Designing a nanobody against a Deinococcus PqqD family protein

The target is a PqqD family protein from Deinococcus: MTRRCLRGASIVCGMDTKMIWTTTPEVMATELPDAVVILDEGGEMYQLSGVARAIWLALPADLETLTATVTAQFEVGVQAAQADISAFLSEMTQKGLLTQSG

The starting nanobody, numbered sequentially rather than by an antibody scheme: QVQLVESGGGLVQPGGSLRLSCAASGSTSGINAYGWYRQAPGEQRESVASMYGLDMTRYADSVKGRFTISRDNAKNTVALQMNSLKPEDTAVYYCHARAGVGGETYHYWGQGTQVTVSS

Co-folded model of the target and the binder:
């Protein structure tokens, strides 16, 4: 999905850009029944469970899709879930576990 | 401001178990990570376990398989279950919280609780 802007008539630019998160190619992940274990390039090991595991298994995805996945599986409100998922994606991207494109 | 209060430390024999608890109070809505650190005499404080956001965890190599960090968001508590304890686990254990507020990052520490593993 691309950003689309209309000009000339003082139209406010609407953002239609869709940010997609994907797993970083260099990390290694092992799917377990109740967790995903990730080994990053630096040798650090992370464990994802619950909602975090569900997010990882739904990648690649945009925020709307991840929110729908989480609210379908867990008893959480849509707006609260979207905020928590967005913050989590940012954390994982900062740690180099995800990449984003759009 | 965030206040962290640890409990559950004590003296235990090798092979035993302890459960540390940390209650967070105050302006806790901005907390985005919890951790347990420890410091033995003459050593630097080291990270033992971390929990980020939606149940993403990390453990120091020395405690993997023996320690488990967990969280109860409704009670604003974080716990460290310590099993198969060894003398080298003897240290003061500190609860840590990281919070993001207005683009700033804040770090909060508990007072520490002593864990002693000795026969």
């Amino acid at each position: 999905m691309t950003r689309r802007c209309l000009r000339g008539a003082s139209i406010v630019c609407g953002m239609d850009t869709k940010m997609i998160w994907t797993t970083t190619p260099e990390v290694m992940a092992t799917e377990l029944p109740d967790a995903v274990v990730i080994l990053d390039e630096g040798g650090e090991m992370y464990q994802l469970s619950g909602v975090a595991r569900a997010i990882w298994l739904a990648l690649p995805a945009d925020l709307e899709t991840l929110t729908a996945t989480v609210t379908a599986q867990f008893e959480v409100g849509v707006q609260a879930a979207q905020a928590d998922i967005s913050a989590f994606l940012s954390e994982m991207t900062q740690k180099g576990l995800l990449t984003q494109s759009g | 401001q965030v206040q962290l209060v640890e409990s559950g430390g004590g003296l235990v024999q090798p092979g035993g178990s302890l459960r540390l608890s940390c209650a967070a109070s105050g302006s806790t809505s901005g907390i985005n990570a919890y951790g347990w650190y420890r410091q033995a005499p003459g050593e630097q404080r080291e990270s033992v376990a971390s929990m980020y956001g939606l149940d993403m965890t990390r453990y120091a190599d020395s405690v993997k398989g023996r320690f488990t960090i967990s969280r109860d968001n409704a009670k604003n508590t974080v716990a460290l279950q310590m099993n198969s304890l060894k003398p080298e686990d003897t240290a003061v254990y500190y609860c840590h919280a990281r919070a993001g507020v207005g683009g700033e990052t804040y770090h909060y520490w508990g007072q520490g609780t002593q864990v002693t593993v000795s026969s």

All structures and binding effects here come from computation, not measurement.

1. The M56E and R98Y form of the binder is predicted to grip the target far less tightly than the starting design. In the binder's CDR2, Met56 lies against target Tyr46, Leu48, Phe88, Met92 and Lys95, while Arg98 in CDR3 forms a salt bridge with target Glu91. The variant has no reliable modelled pose. Burying a carboxylate in a greasy pocket and removing a salt bridge could each be costly.

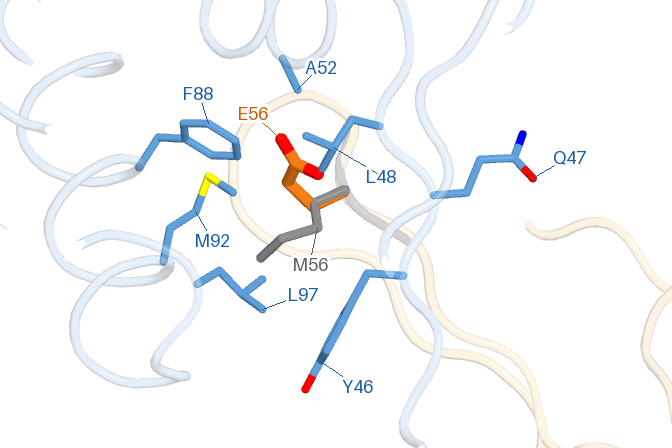
M56E laid onto the earlier pose near target Tyr46, Leu48, Phe88 and Met92, with the old side chain gray, the new one orange and target residues blue. The close-ups each come from a single predicted structure, whose polar contacts are dashed; the text counts only contacts that most of the models share.

2. Carrying L54I and T57L, the binder probably binds about as well as the starting design, which is kept. Binder Leu54 touches target Val51, Asp84, Ile85 and Phe88 and makes a backbone hydrogen bond to Ala52. Isoleucine keeps only Val51 and Asp84, but binder Asp55 gains contacts with target Ser49 and Val51, perhaps compensating. Binder Leu57 preserves threonine's backbone-to-backbone bond with target Gln47.

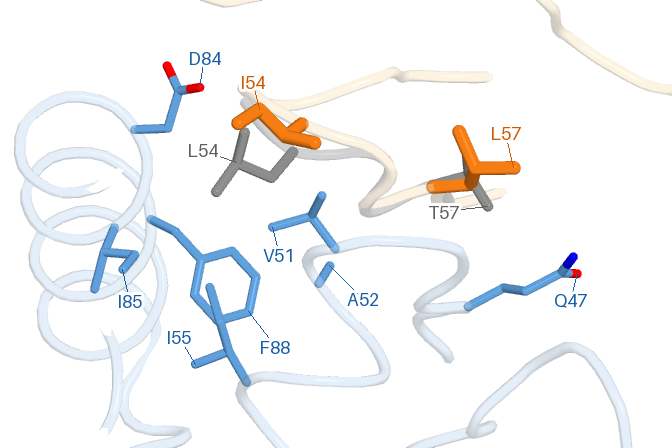
L54I and T57L with target Gln47, Val51, Asp84 and Phe88.

3. Introduced into the starting design, D55Y and R58E produce a large predicted loss in binding. Binder Asp55 bonds through its backbone to target Ser49, and binder Arg58 rests on target Tyr46 while pairing with Glu44. No dependable pose emerges. A glutamate facing Glu44 would plausibly turn attraction into repulsion, though the bulky tyrosine may also contribute.

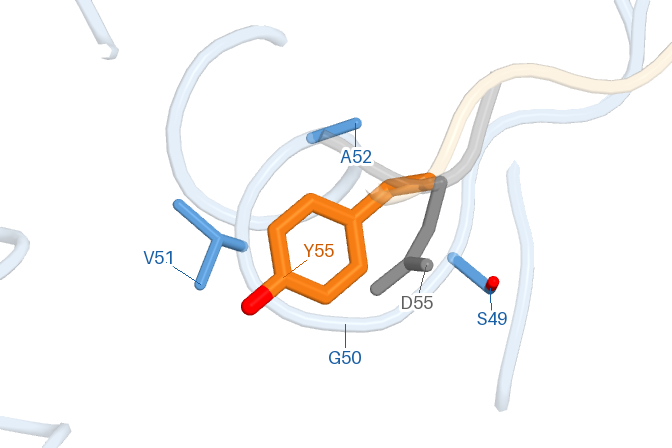
D55Y laid onto the earlier pose beside target Ser49, Gly50, Val51 and Ala52.

4. With T57G and R98K, the prediction is a large regression from the starting design. The original residues hold the backbone of target Gln47 and the charge of Glu91, and the variant cannot be placed with confidence. Glycine can still make backbone bonds, but its flexibility may loosen the strand that presents them. Lysine keeps arginine's charge with a different shape.

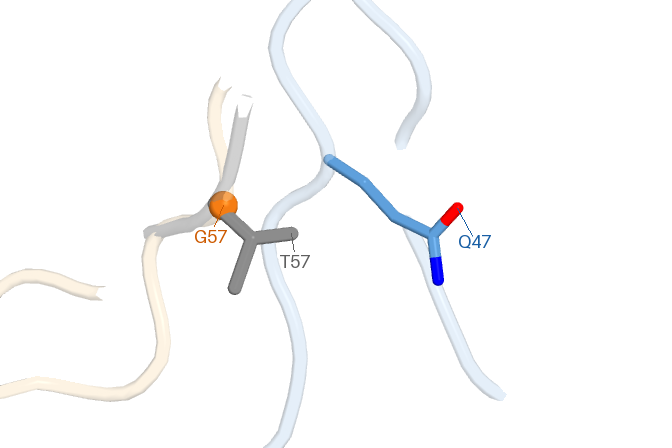
T57G beside target Gln47.

5. The Y52D and L54V variant, also built from the starting design, is predicted to be much the weaker binder. Binder Tyr52 normally lies against target Glu91 and Lys95, and binder Leu54 reaches target Val51 and Phe88. There is no trustworthy pose to inspect, but both replacements are smaller and probably give up packing, and aspartate brings a negative charge toward Glu91.

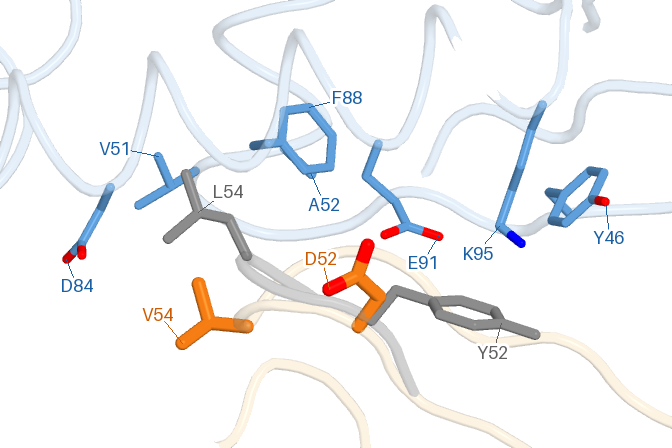
Y52D and L54V laid onto the earlier pose near target Val51, Phe88, Glu91 and Lys95.

6. In terms of predicted binding, R98K alone is a step backward. Lysine keeps the salt bridge with target Glu91 and even avoids arginine's close approach to target Lys95, so the contacts do not explain the loss. Arginine's broader charged group may simply pair better. The drop is smaller than in design 4, suggesting that T57G added harm there.

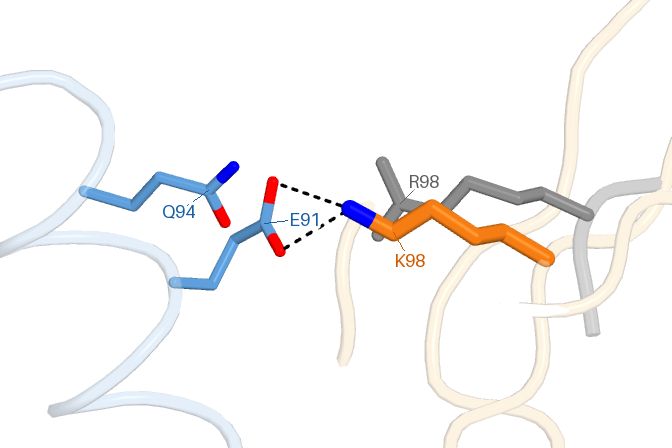
R98K with target Glu91 and Gln94.

7. The M56F and T57L form is predicted to grip the target more tightly, and becomes the best design so far. Binder Phe56 keeps target Tyr46, Leu48, Phe88 and Met92, exchanging Lys95 for Glu91 and Leu97. Binder Leu57 retains the backbone bond to target Gln47. Nearby, binder Tyr59 gains a backbone bond and packing with target Met45, and binder Asp55 meets target Ser49, although binder Arg58 loses its packing against target Glu44. Longer backbone pairing may explain the gain, but neither change can take the credit alone.

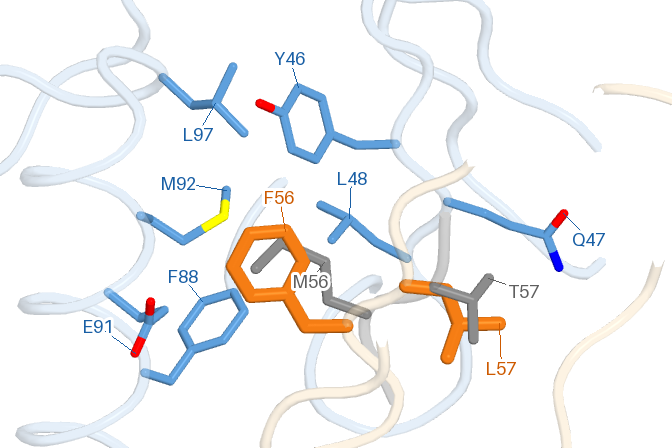
M56F and T57L among target Tyr46, Gln47, Leu48, Phe88 and Met92.

8. Carrying G53P as well, the nanobody is probably a stronger binder than design 7, and this becomes the best design so far. Binder Gly53 only grazes target Phe88, whereas proline sits against Ala87 on the same helix. Proline also restricts the backbone, which may lower the cost of ordering CDR2. The gain comes even though binder Leu54 loses its backbone bond to target Ala52 and binder Asp55 lets go of target Ser49.

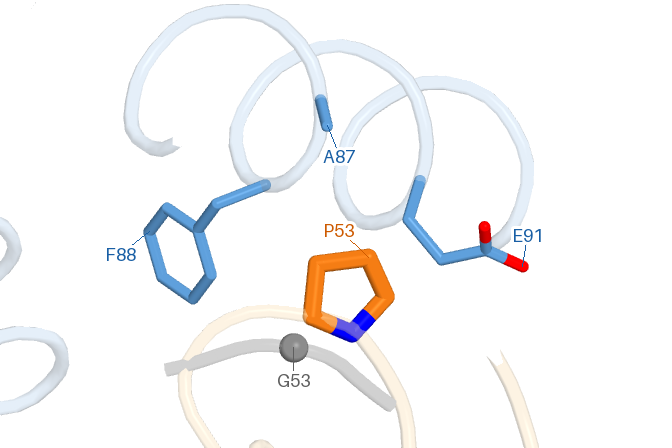
G53P beside target Ala87, Phe88 and Glu91.

9. Introduced into design 8, Y52D produces a large loss in computed binding. The tyrosine ring that covers target Glu91 and Lys95 is gone, and no convincing pose remains. Unlike design 5, this isolates the change. A short acid probably cannot replace the ring's packing along those long side chains, and Glu91 may repel it.

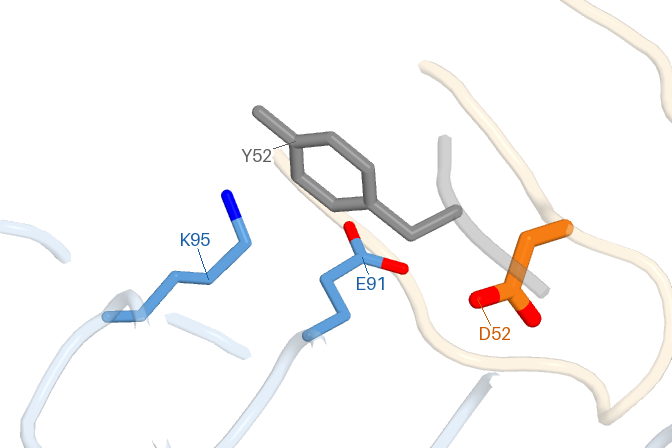
Y52D with target Glu91 and Lys95.

10. For Y52F and F56M, the prediction is essentially no change from design 8, which stays the best design so far. Binder Phe52 lies on target Glu91 and Lys95 just as tyrosine does, suggesting that the hydroxyl is dispensable. Binder Met56 keeps the core pocket contacts, touching target Lys95 instead of Leu97. Unless the changes offset each other, that pocket does not require an aromatic ring.

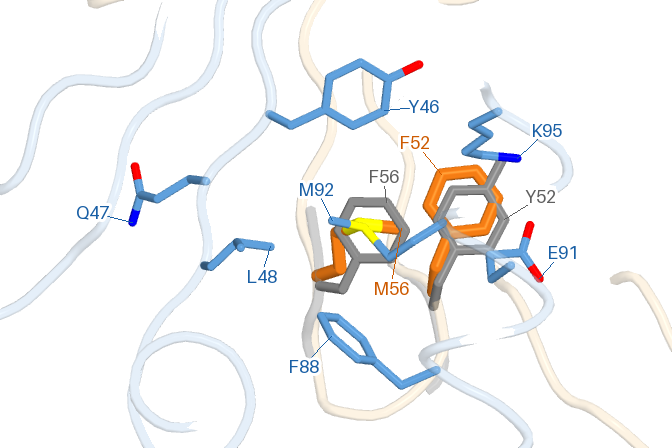
Y52F and F56M with target Tyr46, Leu48, Phe88, Glu91 and Lys95.

11. The Y52N and L57W variant of design 8 is expected to be a far weaker binder. It has no credible pose in which to check the earlier contacts with target Glu91, Lys95 and Gln47. Asparagine removes the ring at binder position 52 without adding charge, so lost packing is a plausible cause, but tryptophan may also be too bulky at 57.

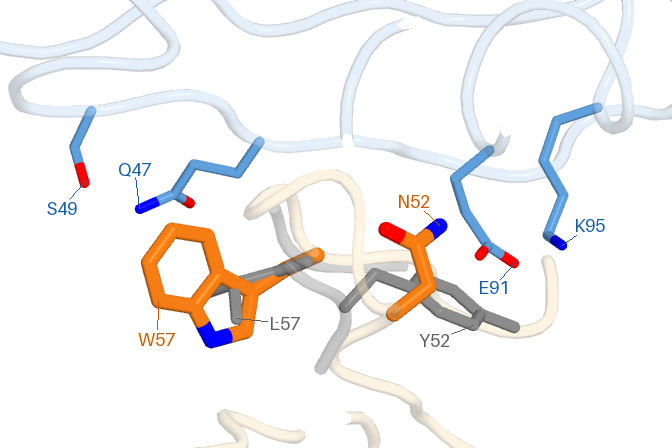
Y52N and L57W laid onto the earlier pose near target Gln47, Ser49, Glu91 and Lys95.

12. In modelled binding, Y52H with R98K is a long step backward from the best design so far. Binder His52 forms a hydrogen bond to target Glu91 but loses tyrosine's packing there and on Lys95. Binder Lys98 keeps the salt bridge. R98K already carries a penalty alone, and trading broad contact for a polar bond probably adds to it.

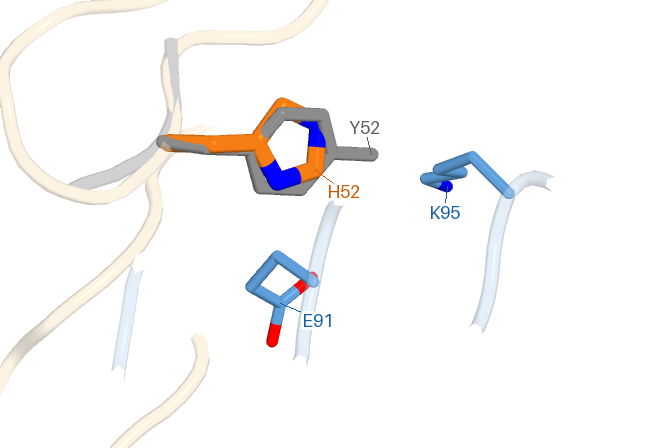
Y52H with target Glu91 and Lys95.

13. The F56H and L57I form is predicted to hold the target far less tightly than design 8. Binder Phe56 fills the pocket around target Leu48, Phe88 and Met92, with binder Leu57 bonded to target Gln47, but the variant's placement is uncertain. Polar histidine probably suits that pocket poorly, though isoleucine's branching next to the backbone could also matter.

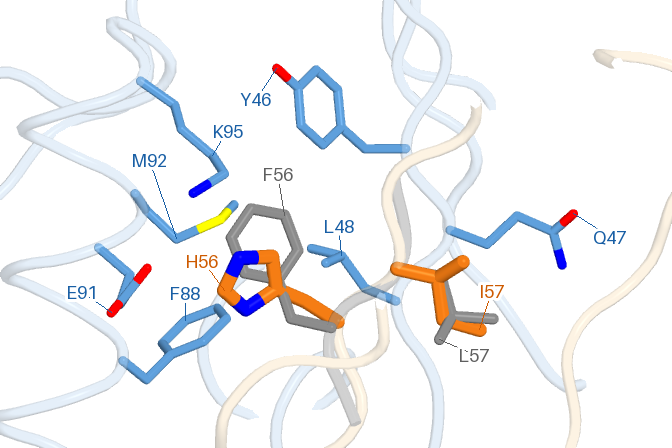
F56H and L57I among target Tyr46, Gln47, Leu48, Phe88 and Met92.

14. Carrying L57M and R98Q, the binder is probably much weaker than the best design so far. Binder Met57 keeps the backbone bond to target Gln47 and adds packing, while binder Gln98 makes no lasting contact. Binder Pro53 leaves target Ala87, although hydrogen bonds appear to target Ser49, Ala52 and Lys95. The missing salt bridge to target Glu91 is the likeliest cause, but it is not isolated.

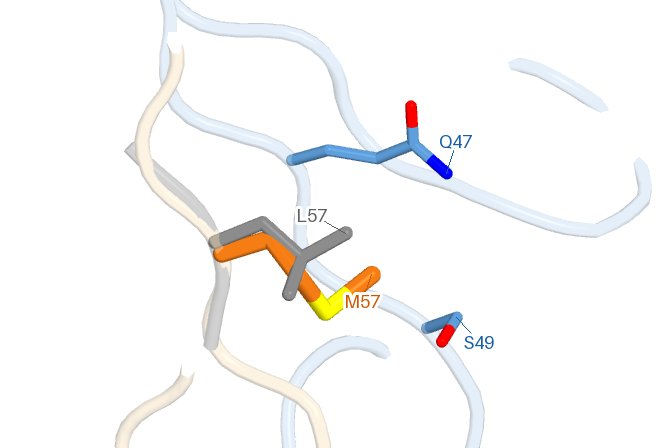
L57M beside target Gln47 and Ser49.

15. Introduced alone into design 8, Y52Q produces a large predicted loss in binding. Without tyrosine resting on target Glu91 and Lys95, the binder finds no well-defined pose. Glutamine is neutral, so charge repulsion cannot be the whole story at this position. Losing the flat aromatic surface is the more general explanation.

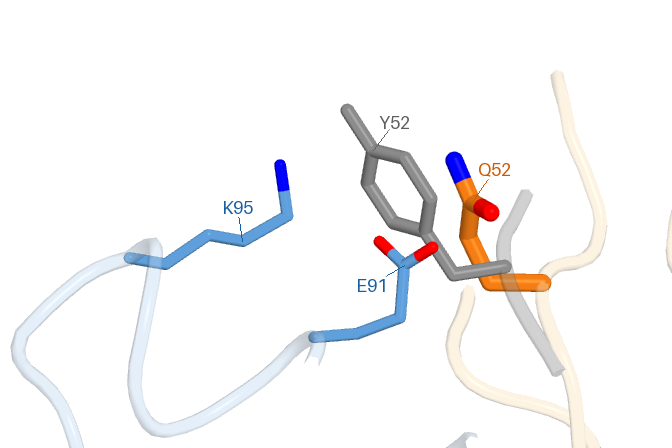
Y52Q with target Glu91 and Lys95.

16. With P53F and Y59M, the computed result is a large regression from design 8. Binder Phe53 touches target Phe88 as well as Ala87, but gives up proline's rigidity. Binder Met59 only brushes target Met45, where tyrosine provides packing and a backbone bond. Either loss could outweigh the extra contact on the helix.

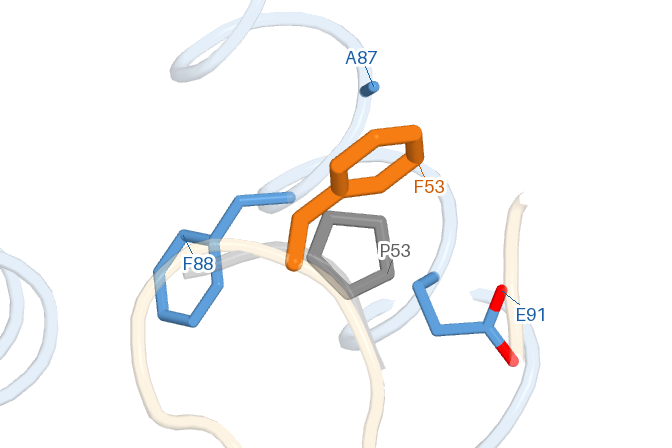
P53F beside target Ala87, Phe88 and Glu91.

17. The Y52W and L57I variant, built from design 8, is predicted to be by far the weaker binder. Binder Trp52 keeps target Glu91 and Lys95, reaches Tyr46 and adds a hydrogen bond to Glu91. Binder Ile57 retains its backbone bond, and binder Leu54 gains target Ile85. These contacts do not explain the result. Strain from the larger ring or the branched isoleucine is possible.

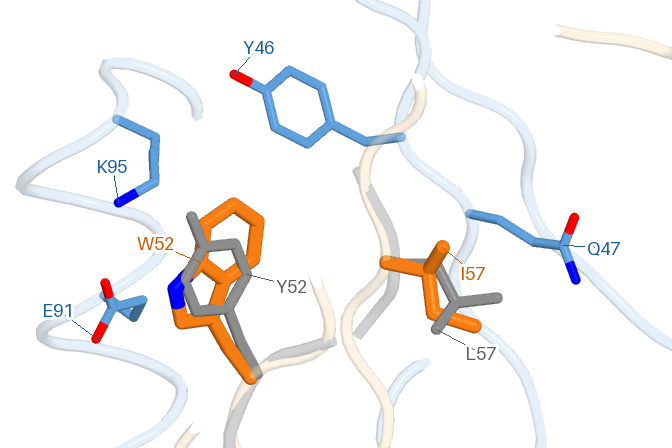
Y52W and L57I with target Tyr46, Gln47, Glu91 and Lys95.

18. In terms of predicted binding, N32D with F56L is an improvement over design 8, and becomes the best design so far. Binder Leu56 keeps target Tyr46, Leu48, Phe88 and Met92 while dropping Glu91 and Leu97. Binder position 32, in CDR1, has no persistent target contact before or after. Leucine may fit more comfortably, or aspartate may act indirectly, but the contacts cannot settle which.

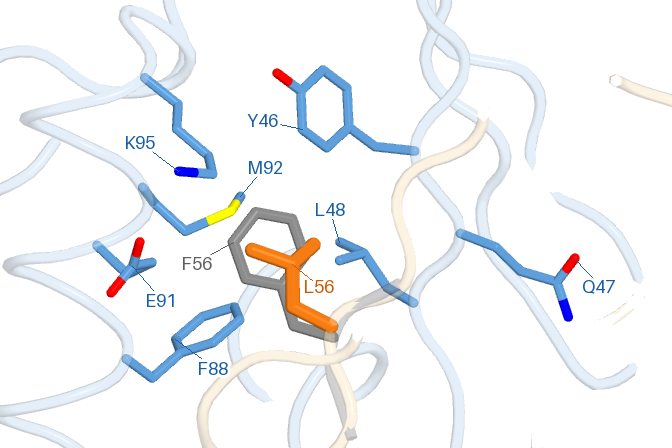
F56L among target Tyr46, Leu48, Phe88 and Met92.

19. The P53I and L57T form is predicted to grip far less tightly than design 18. There, binder Pro53 rests on target Ala87, and binder Leu57 both touches and bonds to target Gln47. The variant yields no reliable pose. Since threonine is tolerated at 57 in the starting design, replacing proline with bulky isoleucine is the more likely problem, though it is not tested alone.

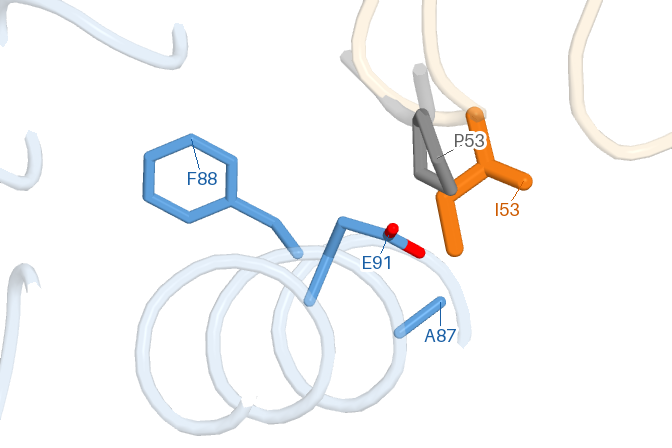
P53I laid onto the earlier pose beside target Ala87, Phe88 and Glu91.

The best design overall is design 18, which carries N32D, G53P, M56L and T57L relative to the start. It is predicted to bind far better than the starting nanobody, with a confidently modelled interface.

Its sequence is: QVQLVESGGGLVQPGGSLRLSCAASGSTSGIDAYGWYRQAPGEQRESVASMYPLDLLRYADSVKGRFTISRDNAKNTVALQMNSLKPEDTAVYYCHARAGVGGETYHYWGQGTQVTVSS

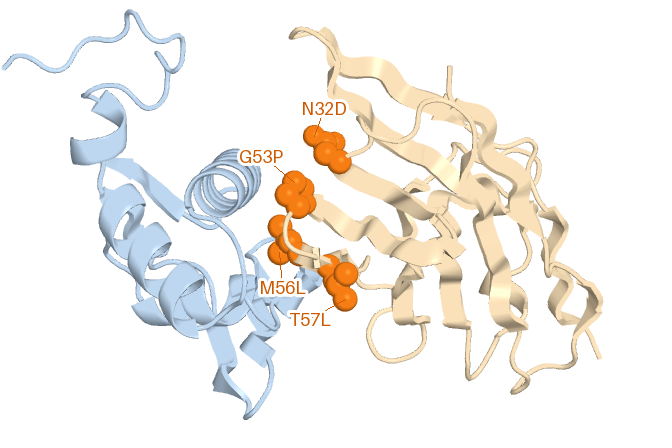
The final complex, with the target pale blue, the binder pale orange and side chains that differ from the start shown as orange spheres.

The predictions favor a binder whose CDR2 pairs with a target strand while covering the neighboring helices. Binder Leu57 and Tyr59 make the backbone bonds to target Gln47 and Met45, and the binder's framework residues Asp61 and Lys64 extend the contact to target Gly43. Binder position 56 needs a hydrophobic side chain for the pocket of target Tyr46, Leu48, Phe88 and Met92: leucine is in the best design, and phenylalanine and methionine also fit. Against the helices, the favored binder residues are tyrosine or phenylalanine at 52, proline at 53, and leucine or perhaps isoleucine at 54. Arginines at binder positions 58 and 98 complement target Glu44 and Glu91.

The clearest things to avoid in the binder are aspartate or glutamine at 52 and lysine at 98, each of which lowers predicted binding by itself. Paired changes also argue, less directly, against polar residues at 56, glycine or isoleucine at 57, large side chains at 53, other rings at 52, and removing Tyr59 or either arginine. Extra contacts alone are a poor guide, since several designs gain them and are still predicted to bind much more weakly.